The target is an ArsR/SmtB family transcription factor from Actinomycetospora, or possibly one domain of it. The site is a largely hydrophobic surface formed by its helices and neighbouring loops, including the C-terminal tail.

Target sequence: MCDAVASLPAGDTIHAWVTRFALLADPTRLTLLLCIHTAGEICVSDLAVAAGLKDTTTSQALRLLRAQGLVATQRAGRVVRYRLADETVHALLHEVADQPATL

The starting design was a helical minibinder of 82 residues: DKEEKKSSEEIIKRLRNIAEGLEEVLEEKLSPEERKKEIEELGKELEKVAKEVEEKIDDPLQYIIARVLVNMLKFIFKLALA

This is the structural model for those sequences.
């Protein structure tokens, strides 16, 4: 059930994982990552609505996440869209999002 | 709703403290047996928090957030015990 170990890259150090944990251990940042995971790609305005956050709060959090390599931008015409960019985080979110709560 | 948010923030703080404790244990000059014992002690705290997540968090978003962090930390502990 909770066998995330089998699906995650084995090459990362424990220190790298603890660092990722510190980045994810924030409700705002984690909510945004979950919304991006669900959407695949999403612009900041739609993401802010989806997360229930102000545009400025969303932009500030996205700047940090991008700087840390957790999200990346892609241009779609005149709009910049965000997507997940860390394979390890992507796999972790996918596993949790596909597992319903213990009903 | 604000009560649930406060409860979730406390759970996240406890998970952060467990992660910091693990990092300190891994950096200390401990024998393999002492390090394993310390990691297992922290693991008991992690299991306690995991039970509280299942028992105390009603908000679906806060529950998913807490589950992600618990699952990630369990994975990190498995790496540390390997």
């Amino acid at each position: 059930m909770c066998d995330a170990v089998a699906s995650l890259p084995a090459g990362d150090t424990i220190h790298a994982w603890v660092t990722r944990f510190a980045l994810l251990a924030d409700p705002t940042r984690l909510t945004l990552l979950l919304c991006i995971h669900t959407a695949g790609e999403i612009c900041v305005s739609d993401l802010a609505v989806a997360a229930g956050l102000k545009d400025t709060t969303t932009s500030q959090a996205l700047r940090l996440l991008r700087a840390q390599g957790l999200v990346a931008t892609q241009r779609a015409g005149r709009v910049v869209r965000y997507r997940l960019a860390d394979e390890t985080v992507h796999a972790l979110l996918h596993e949790v999002a596909d597992q319903p709560a213990t009903l | 709703d604000k009560e649930e948010k406060k409860s979730s923030e406390e759970i996240i703080k406890r998970l952060r403290n467990i992660a910091e404790g693990l990092e300190e244990v891994l950096e200390e000059k401990l024998s393999p047996e002492e390090r394993k014992k310390e990691i297992e002690e922290l693991g008991k705290e992690l299991e306690k928090v995991a039970k509280e997540v299942e028992e105390k968090i009603d908000d679906p978003l806060q529950y998913i957030i807490a589950r992600v962090l618990v699952n990630m930390l369990k994975f990190i502990f498995k790496l540390a015990l390997a």

All structures and binding outcomes here were computed, and none was measured. Each step was made on the running best and compared with it.

The first step was R16Y, in binder helix 1, where the arginine lay against target A25 and hydrogen-bonded to its backbone. With tyrosine introduced, the predicted complex was far weaker. The ring rested on target A22 instead, and binder R67 also lost its bond to the backbone of target Q99. Tyrosine probably could not reproduce the reach and bonding geometry of arginine.

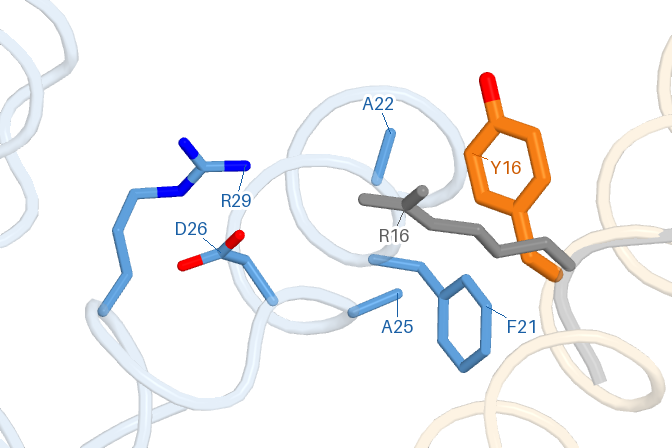
R16Y beside target F21, A22 and A25, with the old side chain gray, the new one orange and target residues blue. The close-ups each come from a single predicted structure, whose polar contacts are dashed; a bond that most other predictions lack is treated as absent in the text.

N71I, in helix 3, replaced an asparagine that only grazed target V96. Grafting it onto the running best improved the modelled grip, and it was carried forward. The isoleucine lightly touched target L92 and V96. A nonpolar side chain plausibly suited these greasy neighbours better than an amide, though such light contact explained little.

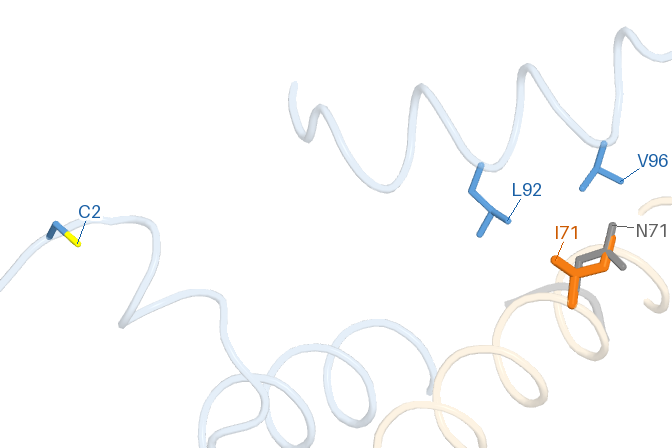
N71I with target L92 and V96.

R67K shortened a helix 3 side chain that leaned on target V96 and hydrogen-bonded to Q99. The mutation left predicted affinity about the same and was not kept. Lysine held on to target V96 without the hydrogen bond, suggesting that this bond was dispensable.

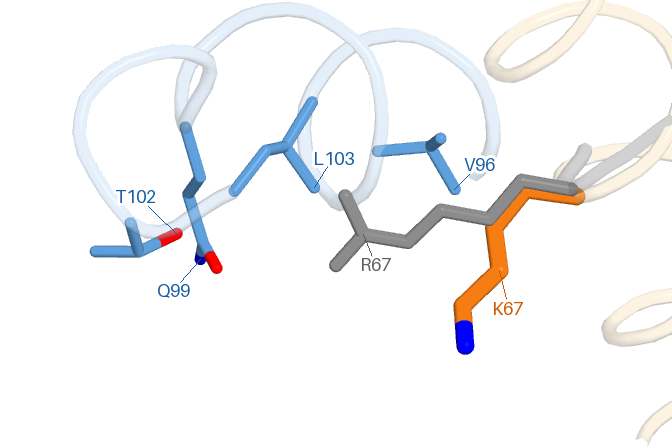
R67K with target V96, Q99 and L103.

R16K+I65L+V68N altered the arginine on target A25 and two helix 3 residues: I65, which touched target L30, and V68, nestled among target L30, L92, L93 and V96. The computed grip was thereby loosened. Binder K16 kept the backbone bond and L65 reached target P27 as well as L30, but N68 retained only target V96, and the binder shifted. An amide in a hydrophobic pocket was the likeliest culprit, although it was not tested alone.

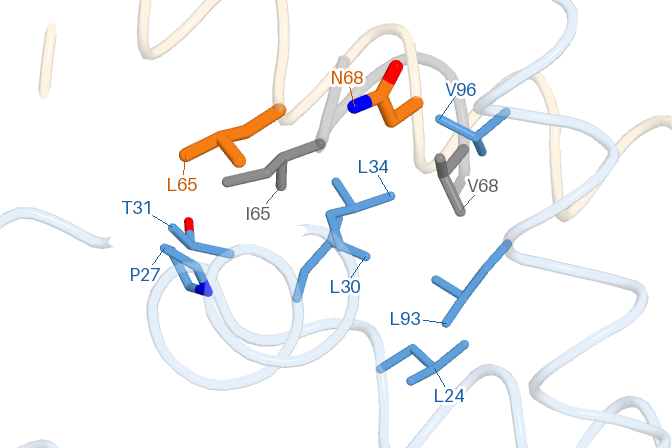
V68N and I65L with target P27, L30, L93 and V96.

L79M changed a leucine near the end of helix 3 that sat against target I14 and W17. When it was applied, predicted binding persisted essentially unchanged, so leucine stayed. Methionine met the same residues, apparently serving equally well as a flexible hydrophobic side chain.

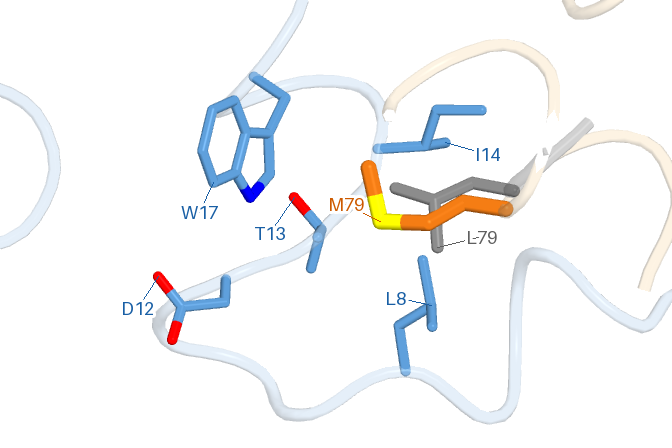
L79M with target I14 and W17.

R16H returned to the arginine bonded to the backbone of target A25. With histidine introduced, the modelled complex was far weaker. The bond and the packing on target A25 survived, but binder L69 lost touch with target L24 and L30. The bond alone was evidently insufficient, and a ring here may have disturbed the nearby packing.

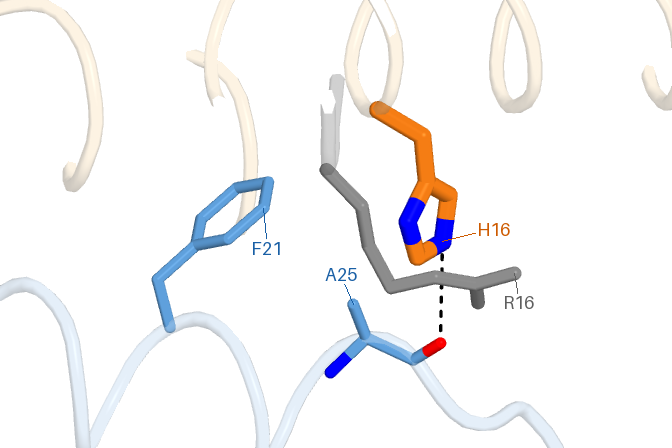
R16H with target F21 and A25.

R67N+F75A+L79Y replaced helix 3 residues that touched target V96 and Q99, W17, and I14 and W17, respectively. Grafting them onto the running best greatly loosened its predicted grip. Binder N67 had no lasting contact, A75 touched target V5, and Y79 kept target I14 while bonding to the backbone of D12. Both positions 75 and 79 of the binder had left the target's tryptophan, a likely cost, but the blame could not be divided.

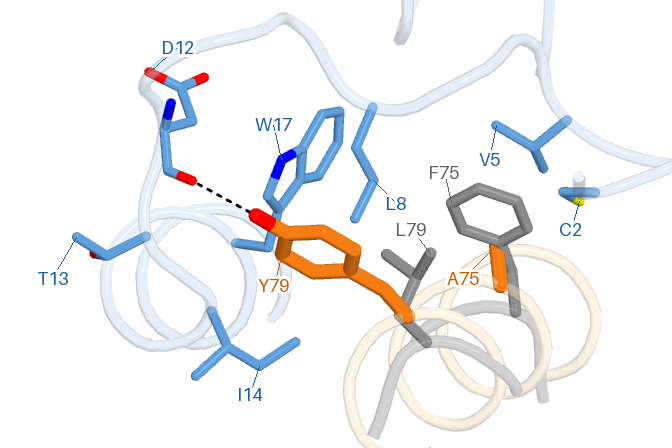
L79Y and F75A with target V5, D12, I14 and W17.

L26R changed a helix 1 leucine that just brushed target I14. The mutation compromised predicted affinity. Arginine lay more fully against target I14, but probably paid for bringing a charge to a nonpolar patch.

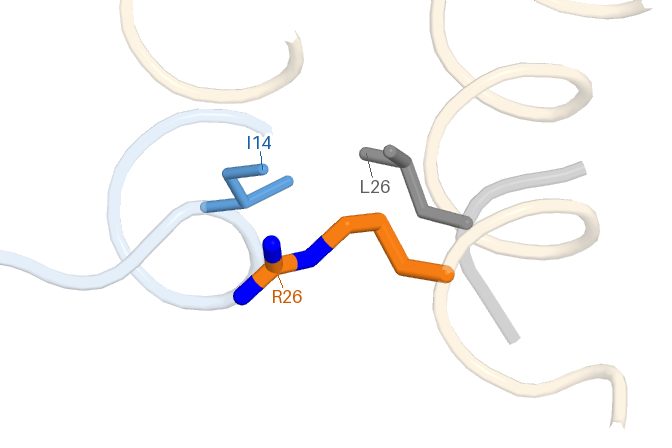
L26R with target I14.

Y63F+I64E+R67K altered helix 3 where Y63 touched target L103, I64 touched target L34, and R67 met target V96 and Q99. The modelled grip was thereby tightened, and this design became the running best. Binder F63 made no stable contact and E64 still lay on target L34. Binder K67 hydrogen-bonded to the backbone of target V96, Q99 and P100, while V53 and E54 of helix 2 engaged target L103. Better anchoring of the target's tail was a plausible cause. R67K alone had been neutral, however, so the credit belonged to the combination.

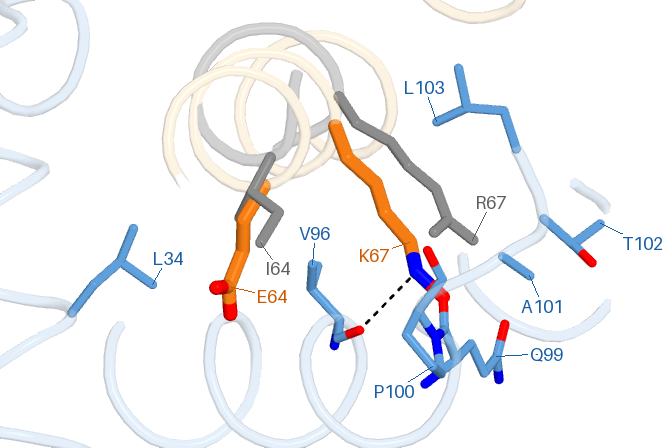
R67K and I64E with target L34, V96, Q99, P100 and L103.

E23L replaced a helix 1 glutamate resting on target V18. When it was applied, computed binding held about level, and the change was dropped. Leucine added target H15, while binder E54 lost its bond to target L103, so gain and loss may have cancelled.

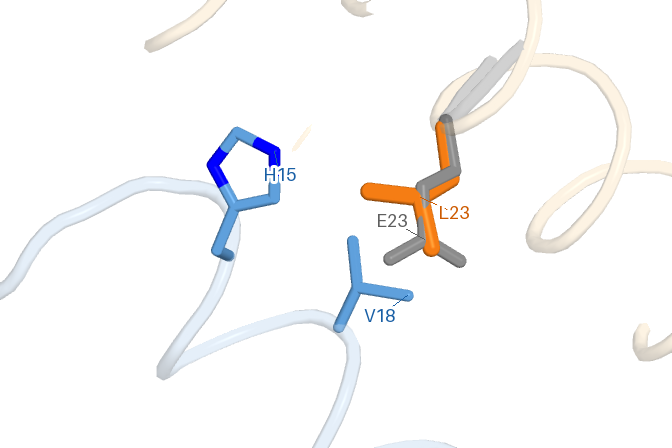
E23L with target H15 and V18.

E23L+I71K+L79M changed the residues touching target V18, L103, and I14 and W17, respectively. With these introduced, the predicted complex was weaker. Binder L23 and M79 made the same contacts as when tried singly, while K71 lay on target V96 and K67 lost its bond to target Q99. The other two changes had been neutral alone, pointing to the lysine at 71, whose charge probably suited the hydrophobic surroundings poorly.

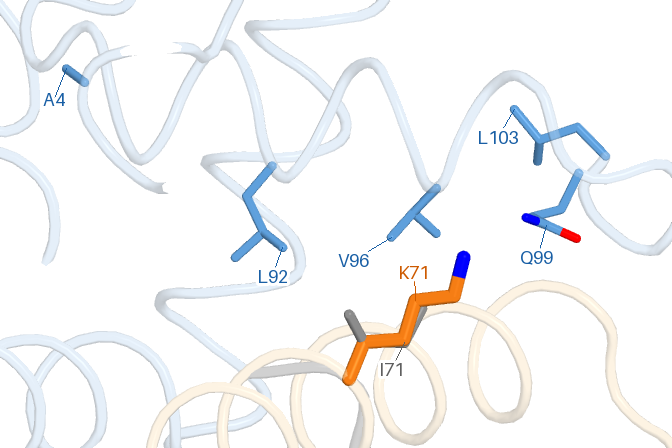
I71K with target L92, V96 and L103.

E9N changed a helix 1 glutamate with no lasting target contact. Grafting it onto the running best left the predicted grip much as it was, and it was not retained. Asparagine only skimmed target P27, presumably too peripheral a contact to matter.

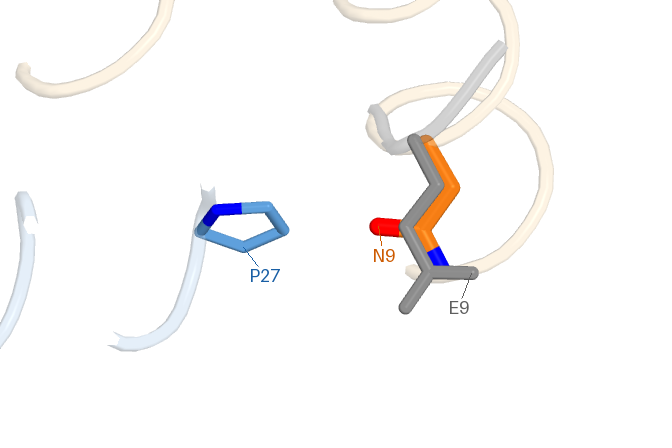
E9N with target P27.

E23L+E54Q+K56G combined the change beside target V18 with two in helix 2, where E54 touched target L103 and bonded to its backbone, and K56 had no regular partner. These mutations spared predicted affinity without improving it, and were set aside. Binder L23 again added target H15, Q54 kept the backbone bond and leaned on target T102, and G56 stayed clear. The bond apparently did not need a charged side chain.

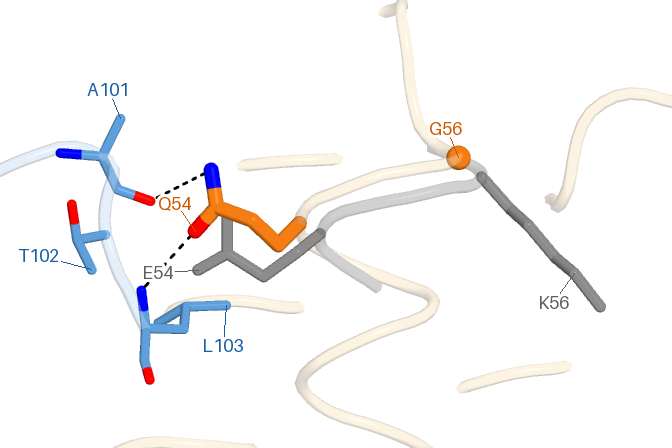
E54Q and K56G with target T102 and L103.

K67M replaced the lysine bonded to the backbone of target V96, Q99 and P100. The computed grip was thereby loosened. Methionine found no stable contact, and binder helix 2 lost its packing through V53 and its bond through E54 to target L103. Without an amine to donate hydrogen bonds, the binder probably held the tail less well.

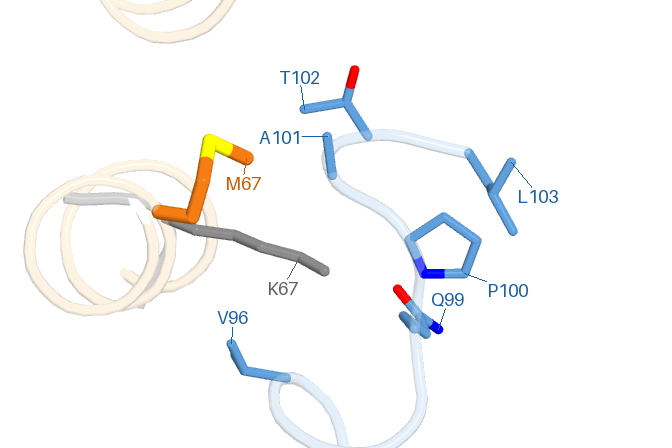
K67M with target V96, Q99, P100 and L103.

R16E+V53A+K74F changed the arginine on target A25, the valine on target L103, and a helix 3 lysine grazing target V5. When they were applied, predicted binding weakened. Binder E16 touched target A25 without the hydrogen bond, A53 scarcely reached target L103, and F74 met target M1. Glutamate cannot donate to a backbone carbonyl, and alanine offers less surface than valine, so either could have contributed.

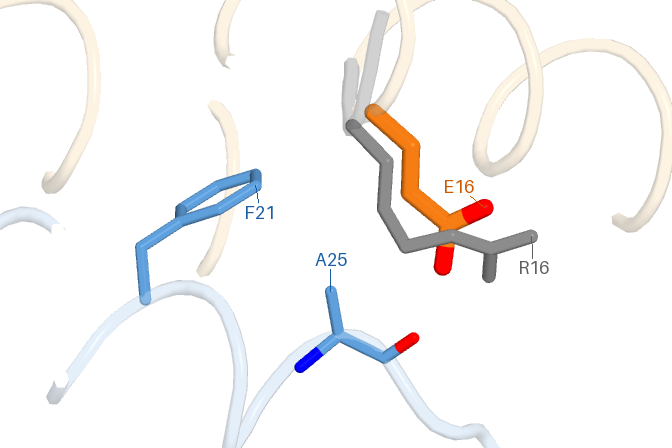
R16E with target F21 and A25.

L69I changed a helix 3 leucine set among target F21, L24, A25 and L30. With isoleucine introduced, the modelled complex was far weaker. It lost target L24, and binder K67 lost its bonds to target V96 and Q99. Branching closer to the backbone probably fitted this pocket poorly, despite the identical size.

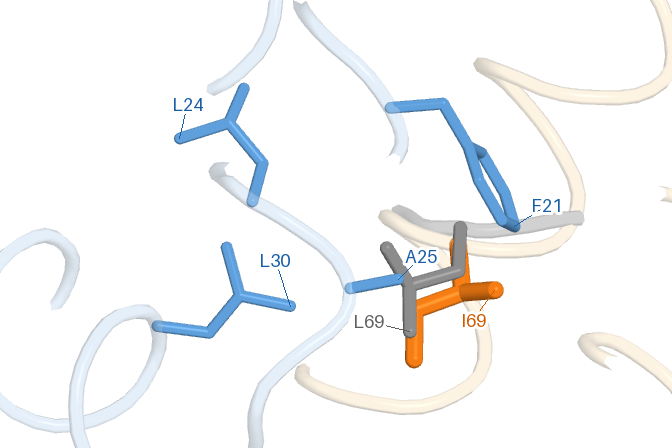
L69I with target F21, L24, A25 and L30.

The overall best design carried Y63F+I64E+R67K+N71I. It was predicted to bind far better than the start, with a confidently modelled interface.

Final sequence: DKEEKKSSEEIIKRLRNIAEGLEEVLEEKLSPEERKKEIEELGKELEKVAKEVEEKIDDPLQFEIAKVLVIMLKFIFKLALA

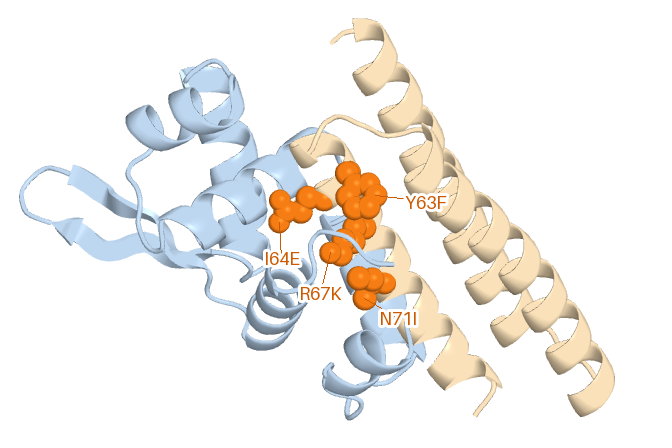
The final complex, with the target pale blue, the binder pale orange and side chains that differ from the start as orange spheres.

The predictions favored a hydrophobic face on binder helix 3. Its centre was leucine at 69, against target F21, L24, A25 and L30, beside valine at 68, against target L30, L92, L93 and V96. Binder M72, F75 and I76, untested singly, covered target W17, joined by leucine or methionine at 79. Isoleucine was preferred at binder position 71.

At the edges, the predictions favored arginine at binder position 16 for the backbone of target A25, and lysine at 67, in company with F63 and E64, for the target's tail. Binder positions 9, 23, 54 and 56 tolerated the changes tried. They disfavored rings at 16, isoleucine at 69, methionine at 67 and arginine at 26. On the weaker evidence of combined changes, they also argued against asparagine at 68, lysine at 71 and giving up the packing on target W17.